Engineer: This site on the ferric uptake regulation protein mixes exposed hydrophobic side chains with charged ones, many of them arginines. A binder has to cover the former without leaving the latter buried and unpaired. Ours is a 79-residue minibinder.

The target sequence: MAKPIMQRLQAQGVRLTDQRRTIAAVLEDADDHPDVEELHARANARDARISLATVYRTVKLFQEAGILDRLEFGDGRARFEDSQRAHHDHLIDMDTGEVIEFIDPDIEALQEKIARRLGYRLEGHRLELLGRKIKD

The starting binder: SLMKRFDKVIMKLKKYISEGDVEKILVKLDKVYDENGSDKDLRKTFKEAVEEVGITEEKLKELFKKKGDEEDLKKVLNQ

The two are predicted to dock like this:
């Protein structure tokens, strides 16, 4: 079981203001991949003083501390997830923005094989697939 | 405070620049502020950061000329 986000932030020396604690709790409770606007709406519902600018600053701070991963898509909107969540790759529905999580052992094995052929031990990867639903 | 005024101006810019550009400007100002930068240092950093993301000072003034936004911009530029 991964340690709570708040404990990991404290271990990295991040000072936790009341507003940062609220945003951390929102992220801890999330089971999806919110963008900044969605995070702001959820955080603002708990503390109306939390501005959108505060959310931008806070996600950047948490990302730099190694707590959040940033998922970039072609639409220009970044989404966020806990960096210690179990590893998943992502498929993005280009029409709706839905994020579908998957793990494929054949992809994992191929990535390691390629890195080894280039003389590297693979220490991690990020894979985002972009697609549209198949009709019929 | 001056930092709050920067936030107000930057949030109005977000419809003209990327989310990543918004973050860059905010973080650069925070770094100077956290290092005890003067108001002069903060204003210089703001102008440079906005220009770096592709908005000249001339364009910035144009974007804020309408609807009474000009006063907010004058305060952050000290004009």
């Amino acid at each position: 079981m991964a340690k709570p986000i708040m404990q990991r932030l404290q271990a990295q020396g991040v000072r936790l203001t009341d507003q940062r604690r609220t945003i951390a709790a929102v992220l801890e409770d999330a089971d999806d991949h919110p963008d900044v606007e969605e995070l702001h709406a959820r955080a603002n519902a708990r503390d109306a003083r939390i501005s959108l600018a505060t959310v931008y600053r806070t996600v950047k701070l948490f990302q730099e501390a190694g707590i959040l991963d940033r998922l970039e898509f072609g639409d220009g909107r970044a989404r966020f997830e806990d960096s210690q969540r179990a590893h998943h790759d992502h498929l993005i529905d280009m029409d709706t923005g839905e994020v579908i999580e998957f793990i494929d052992p054949d992809i994992e094995a191929l990535q390691e094989k390629i890195a080894r052929r280039l003389g590297y031990r693979l220490e991690g990867h990020r894979l985002e697939l972009l697609g549209r639903k198949i009709k019929d | 405070s001056l930092m709050k005024r920067f936030d107000k101006v930057i949030m109005k810019l977000k419809k003209y620049i990327s989310e990543g550009d918004v973050e860059k400007i905010l973080v650069k100002l925070d770094k100077v502020y956290d290092e005890n930068g003067s108001d002069k240092d903060l204003r210089k950093t703001f102008k440079e950061a906005v220009e770096e993301v592709g908005i000249t000072e001339e364009k910035l003034k144009e974007l804020f000329k309408k609807k009474g936004d000009e006063e907010d911009l004058k305060k952050v530029l000290n004009q």

What is the evidence for each replacement?

Analyst: All structures and binding outcomes here are computed estimates, and none has been measured.

Engineer: Take Leu26Ala, in the binder's second helix. The leucine rests against the target's Tyr56 and Arg57.

Analyst: Predicted binding is essentially unchanged, so the starting design stays. The binder shifts, bringing the alanine against the target's Leu52 and Ala53, while binder Asp7 trades its salt bridge with target Arg57 for a backbone hydrogen bond to Leu52. Gains and losses may cancel.

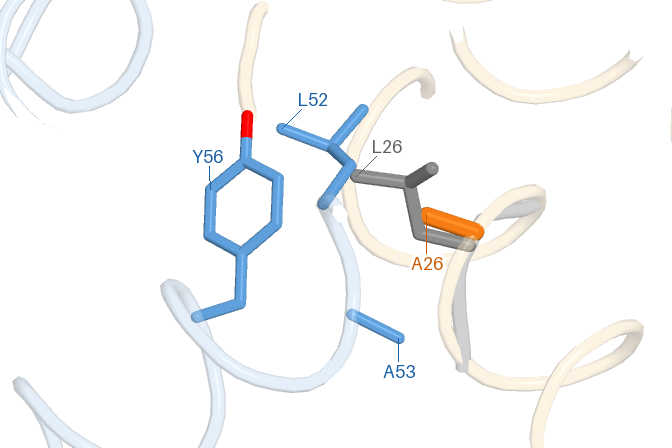
Leu26Ala near target Leu52, Ala53 and Tyr56, with the old binder laid onto the new pose, the old side chain gray, the new one orange and target residues blue. Only one of the repeated predictions is pictured each time, with dashes for its possible hydrogen bonds; some don't hold up in repeat predictions, and the text doesn't count them.

Engineer: What about Glu19Tyr, in the same helix? The glutamate touches target Tyr56 and hydrogen-bonds to the backbone of Ala78.

Analyst: Predicted binding is much stronger, making this the best design so far. The tyrosine lies against the target's Val36, Tyr56, Arg70, Ala78 and Phe80, and its backbone hydrogen-bonds to that of Gly76. The ring probably helps here by covering a largely hydrophobic patch.

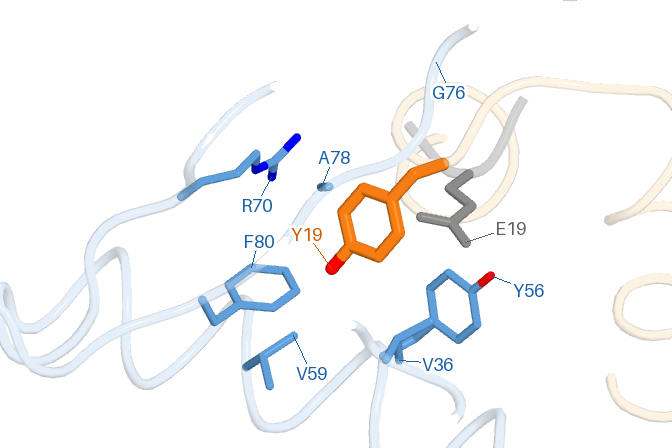
Glu19Tyr among target Val36, Tyr56, Arg70, Gly76, Ala78 and Phe80.

Engineer: On that design, Lys14Leu replaces a first-helix lysine that forms a salt bridge with target Glu37 and touches Leu52.

Analyst: That is expected to hurt badly, and the variant has no reliable docked position. Leucine cannot pair with Glu37, which may be the cause.

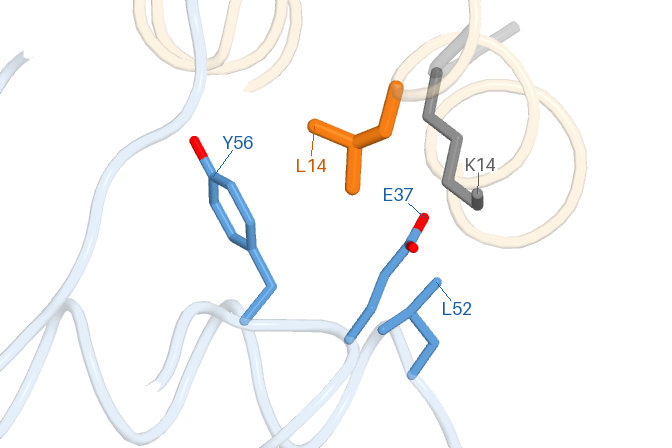
Lys14Leu with target Glu37, Leu52 and Tyr56.

Engineer: And Met11Lys, also in the first helix? The methionine contacts the target's Leu52, Ala53 and Tyr56.

Analyst: It is expected to help, and joins Tyr19 in the best design so far. The lysine makes no lasting target contact. Instead the binder moves, and its Asp7 leaves target Ala53 and Arg57 for Ser51 and Leu52, hydrogen-bonding to the latter's backbone. The new seating may matter, but the first variant has a similar shift without benefit, so the contacts leave the gain unexplained.

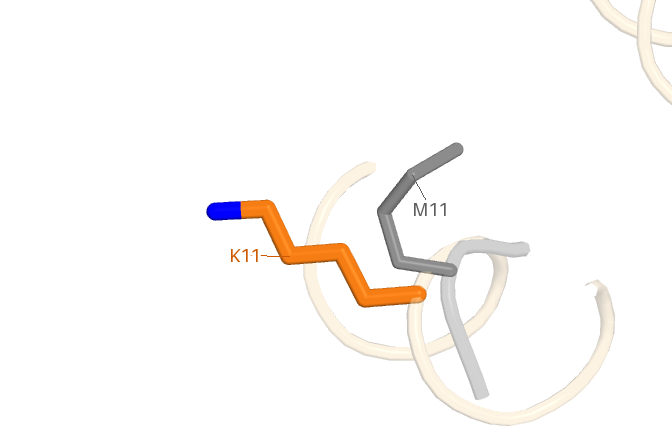
Met11Lys, with the old binder laid onto the new pose and no target residue close enough to draw.

Engineer: Val22Ile enlarges a second-helix residue that sits against target Tyr56.

Analyst: Predicted binding is far weaker, so valine stays. Isoleucine still touches Tyr56, and the contacts show no cause. Perhaps there is no room for the extra carbon.

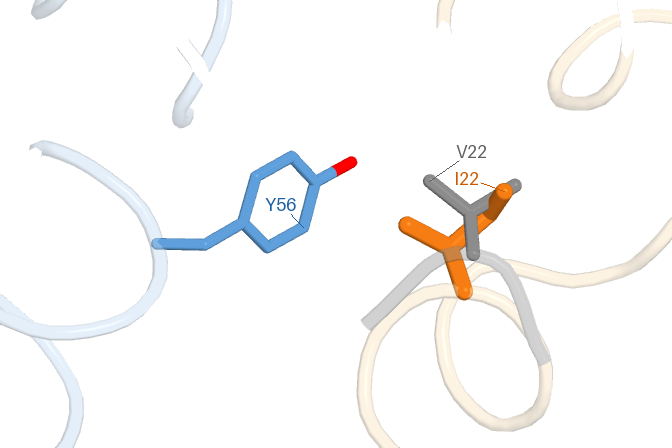
Val22Ile beside target Tyr56.

Engineer: How does Glu23Gln fare? This neighboring glutamate touches target Tyr56 and forms a salt bridge with Arg70.

Analyst: Much weaker binding is predicted, with no dependable placement on the target. Glutamine keeps roughly the shape but loses the charge, which suggests the pairing with Arg70 matters.

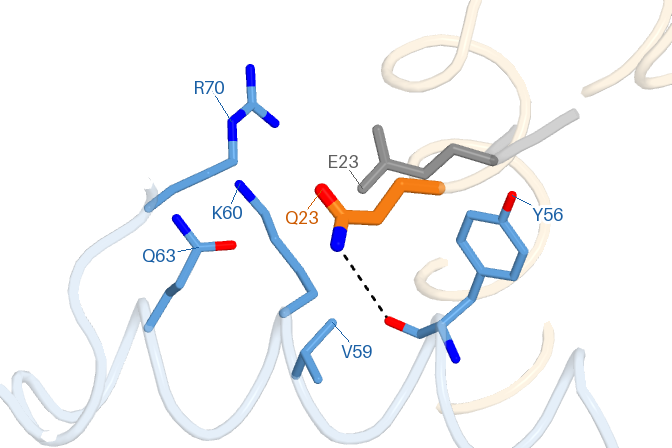
Glu23Gln with target Tyr56, Lys60 and Arg70.

Engineer: Val22Tyr puts an aromatic ring where the valine meets target Tyr56.

Analyst: It is expected to hurt severely, and the binder's position becomes uncertain. Both larger residues fare poorly here, consistent with a tight space.

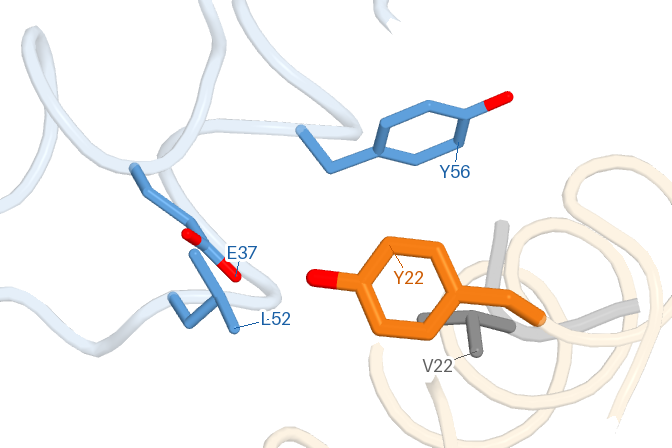
Val22Tyr near target Glu37, Leu52 and Tyr56.

Engineer: What of Lys14Gln? In the best design so far, the lysine's contact is its salt bridge to target Glu37.

Analyst: Predicted binding is far weaker, and no convincing complex emerges. Neither a polar nor a hydrophobic neutral residue substitutes, so the positive charge is probably what counts.

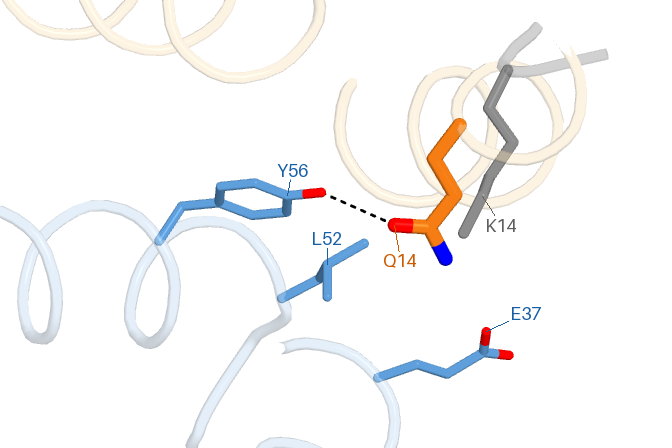
Lys14Gln with target Glu37, Leu52 and Tyr56.

Engineer: Consider Leu26Ala again, now alongside Tyr19 and Lys11. Here the leucine touches the target's Leu52, Ala53 and Tyr56.

Analyst: This time predicted binding is stronger, and the variant becomes the best design so far. Alanine keeps Ala53 and Tyr56, while binder Ile10 and Lys11 reach target Leu52 and Lys14 rests against Glu37. The smaller side chain may let the first helix settle closer. A replacement's value evidently depends on the rest of the design.

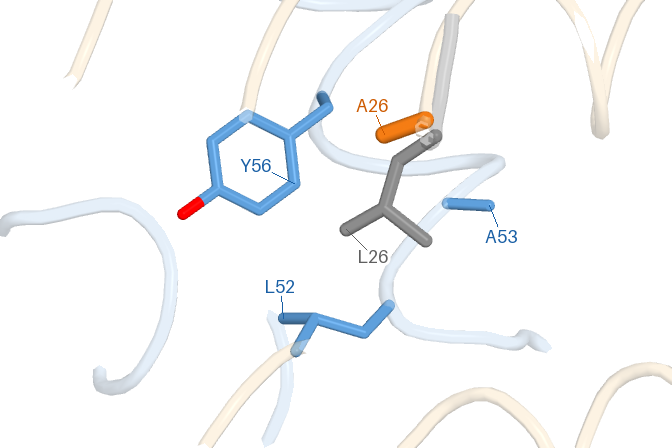
Leu26Ala beside target Leu52, Ala53 and Tyr56.

Engineer: Lys31Asp reverses the charge of a second-helix residue lying against target Arg57.

Analyst: It is expected to hurt, so lysine stays, even though the aspartate forms a salt bridge with Arg57. The contacts don't account for that. Binder Asp30 and Asp34 already pair with this arginine, so another acid may crowd like charges together.

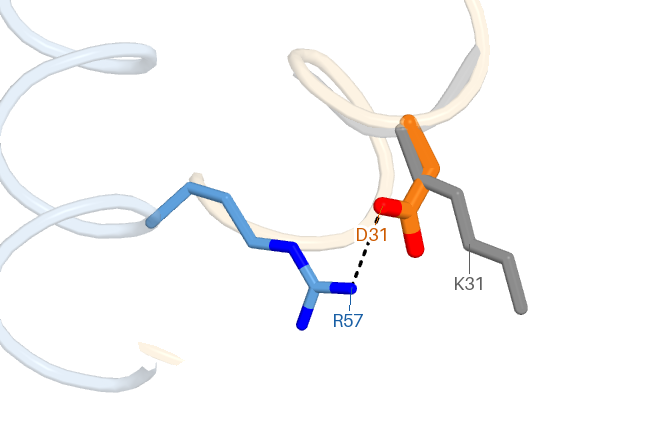
Lys31Asp beside target Arg57.

Engineer: And Glu23Lys? The glutamate now touches target Tyr56 and Lys60 while pairing with Arg70.

Analyst: Predicted binding is much weaker, and the binder cannot be placed with confidence. As with glutamine, the salt bridge is forfeited, and lysine would probably also be repelled by Arg70 and Lys60.

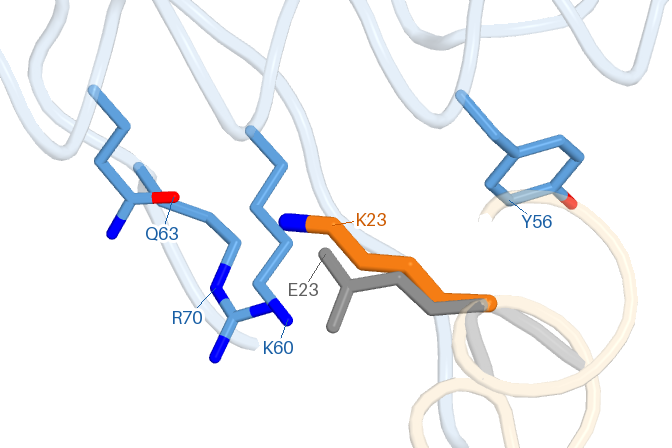
Glu23Lys near target Tyr56, Lys60 and Arg70, with the variant laid onto the earlier design's pose.

Engineer: Tyr19Lys removes the ring that contacts the target's Val36, Tyr56, Arg70 and Ala78.

Analyst: That is expected to hurt greatly, leaving no trustworthy binding arrangement. A positive charge probably sits poorly on a hydrophobic patch next to Arg70.

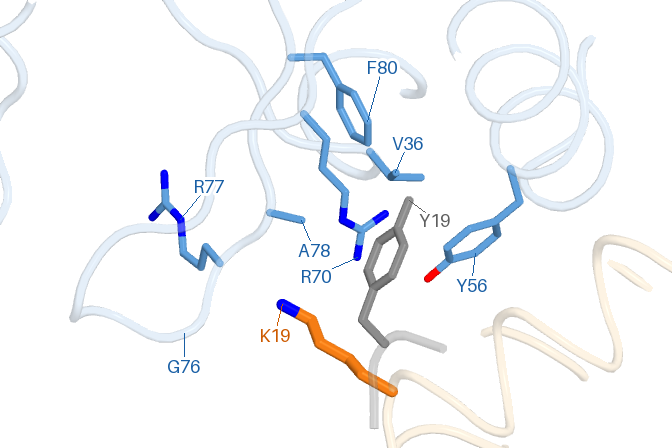
Tyr19Lys among target Val36, Tyr56, Arg70, Ala78 and Phe80.

Engineer: Tyr19Glu takes the same ring off that patch and restores the starting residue.

Analyst: Predicted binding holds about level, and tyrosine is retained. The glutamate touches and hydrogen-bonds to target Tyr56. Elsewhere, binder Lys4 gains contacts with target Asn44 and Arg49, while Glu23 loses Lys60. With Lys11 and Ala26 present, the ring appears dispensable, so lysine's penalty probably comes from its charge.

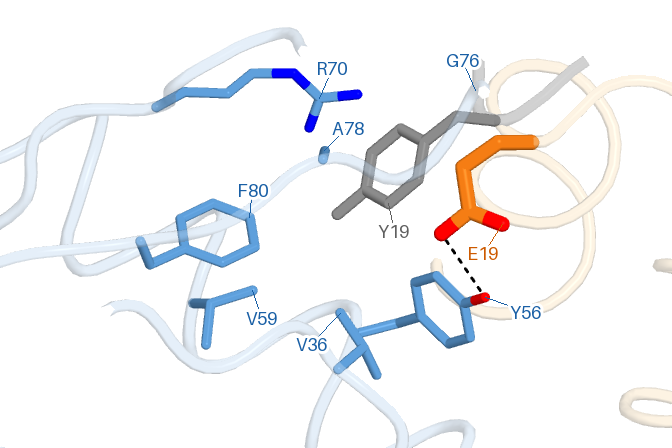
Tyr19Glu among target Val36, Tyr56, Arg70, Ala78 and Phe80.

Engineer: What does Lys4His do, near the start of the first helix? The lysine hydrogen-bonds to the backbone of target Ala48 and touches Ser51.

Analyst: It makes little difference to predicted binding and is not carried forward. Histidine keeps those contacts and also touches Arg49, hydrogen-bonding to its backbone. Either hydrogen-bond donor seems to suit this loop.

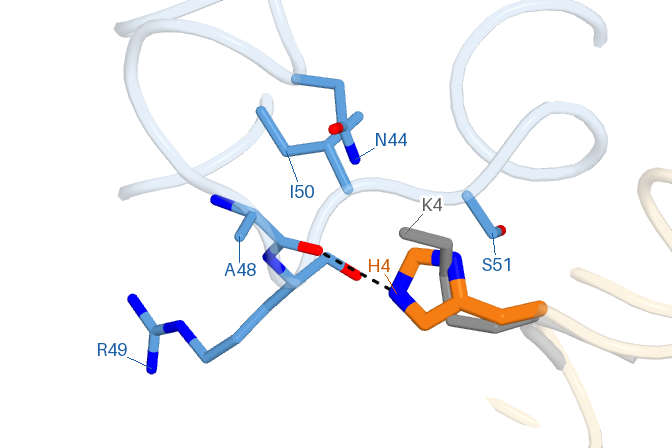
Lys4His with target Ala48, Arg49 and Ser51.

Engineer: Val27Trp adds bulk in the second helix, where the valine touches target Arg57.

Analyst: No real change in binding is predicted, so valine remains. Tryptophan extends over the target's Arg57, Lys60 and Leu61, but binder Glu23 loses contact with Tyr56, possibly offsetting the added coverage.

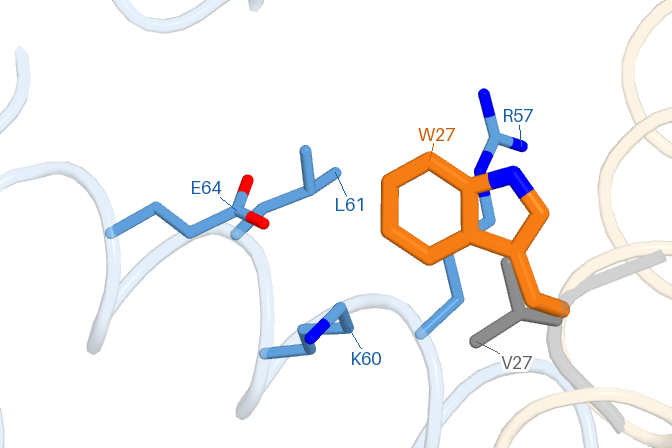
Val27Trp with target Arg57, Lys60 and Leu61.

Engineer: And Ile10Leu, in the first helix? The isoleucine meets target Leu52 and Ala53.

Analyst: Predicted binding is about the same, and isoleucine is kept. Leucine touches only Ala53, suggesting some latitude in hydrophobic shape here.

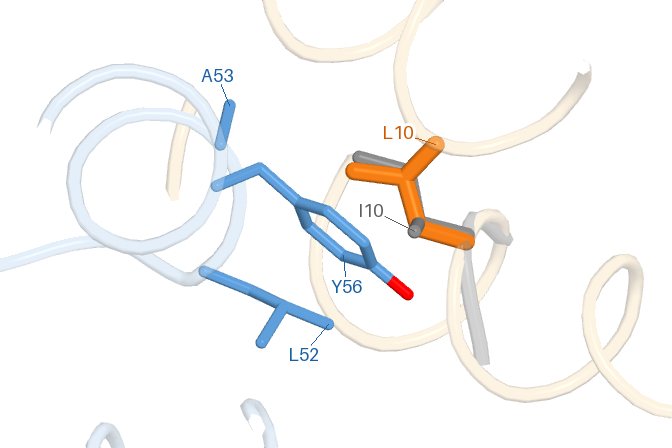
Ile10Leu near target Leu52, Ala53 and Tyr56.

Engineer: Which design comes out best overall?

Analyst: The one carrying Glu19Tyr, Met11Lys and Leu26Ala. Its interface is modelled with confidence, and its predicted binding is far stronger than the starting design's.

Its sequence: SLMKRFDKVIKKLKKYISYGDVEKIAVKLDKVYDENGSDKDLRKTFKEAVEEVGITEEKLKELFKKKGDEEDLKKVLNQ

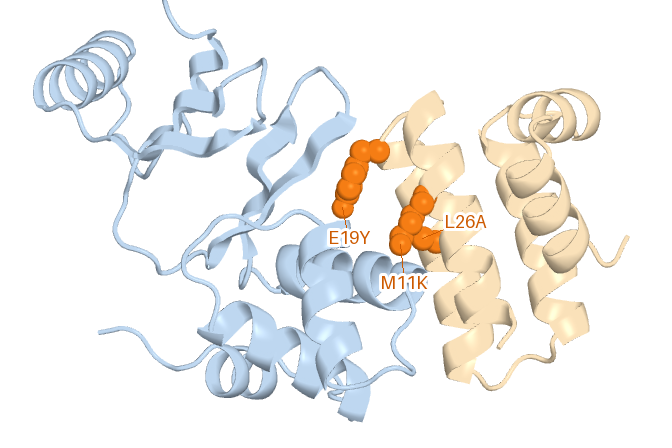
The whole final complex, with the target pale blue, the binder pale orange and side chains that differ from the start as orange spheres.

Engineer: So what does this target want from a binder?

Analyst: The predictions favor hydrophobic contact over the target's Leu52, Ala53 and Tyr56, flanked by matched charges. On the binder, that means a positive residue at 14 facing target Glu37, an acid at 23 facing Arg70, and compact side chains at 22 and 26, namely valine and alanine. Tyrosine suits position 19, although glutamate does about as well once Lys11 and Ala26 are present. Lysine is preferred to methionine at 11, while positions 4, 10 and 27 tolerate the alternatives tried.

Binder Asp7 holds the target's Leu52 backbone, Asp30 pairs with Arg57, and Asp34 with Arg15, Arg20 and Arg57, though none of these aspartates is varied. The predictions argue against neutralizing 14 or 23, enlarging 22, placing lysine at 19 or 23, and adding an acid at 31.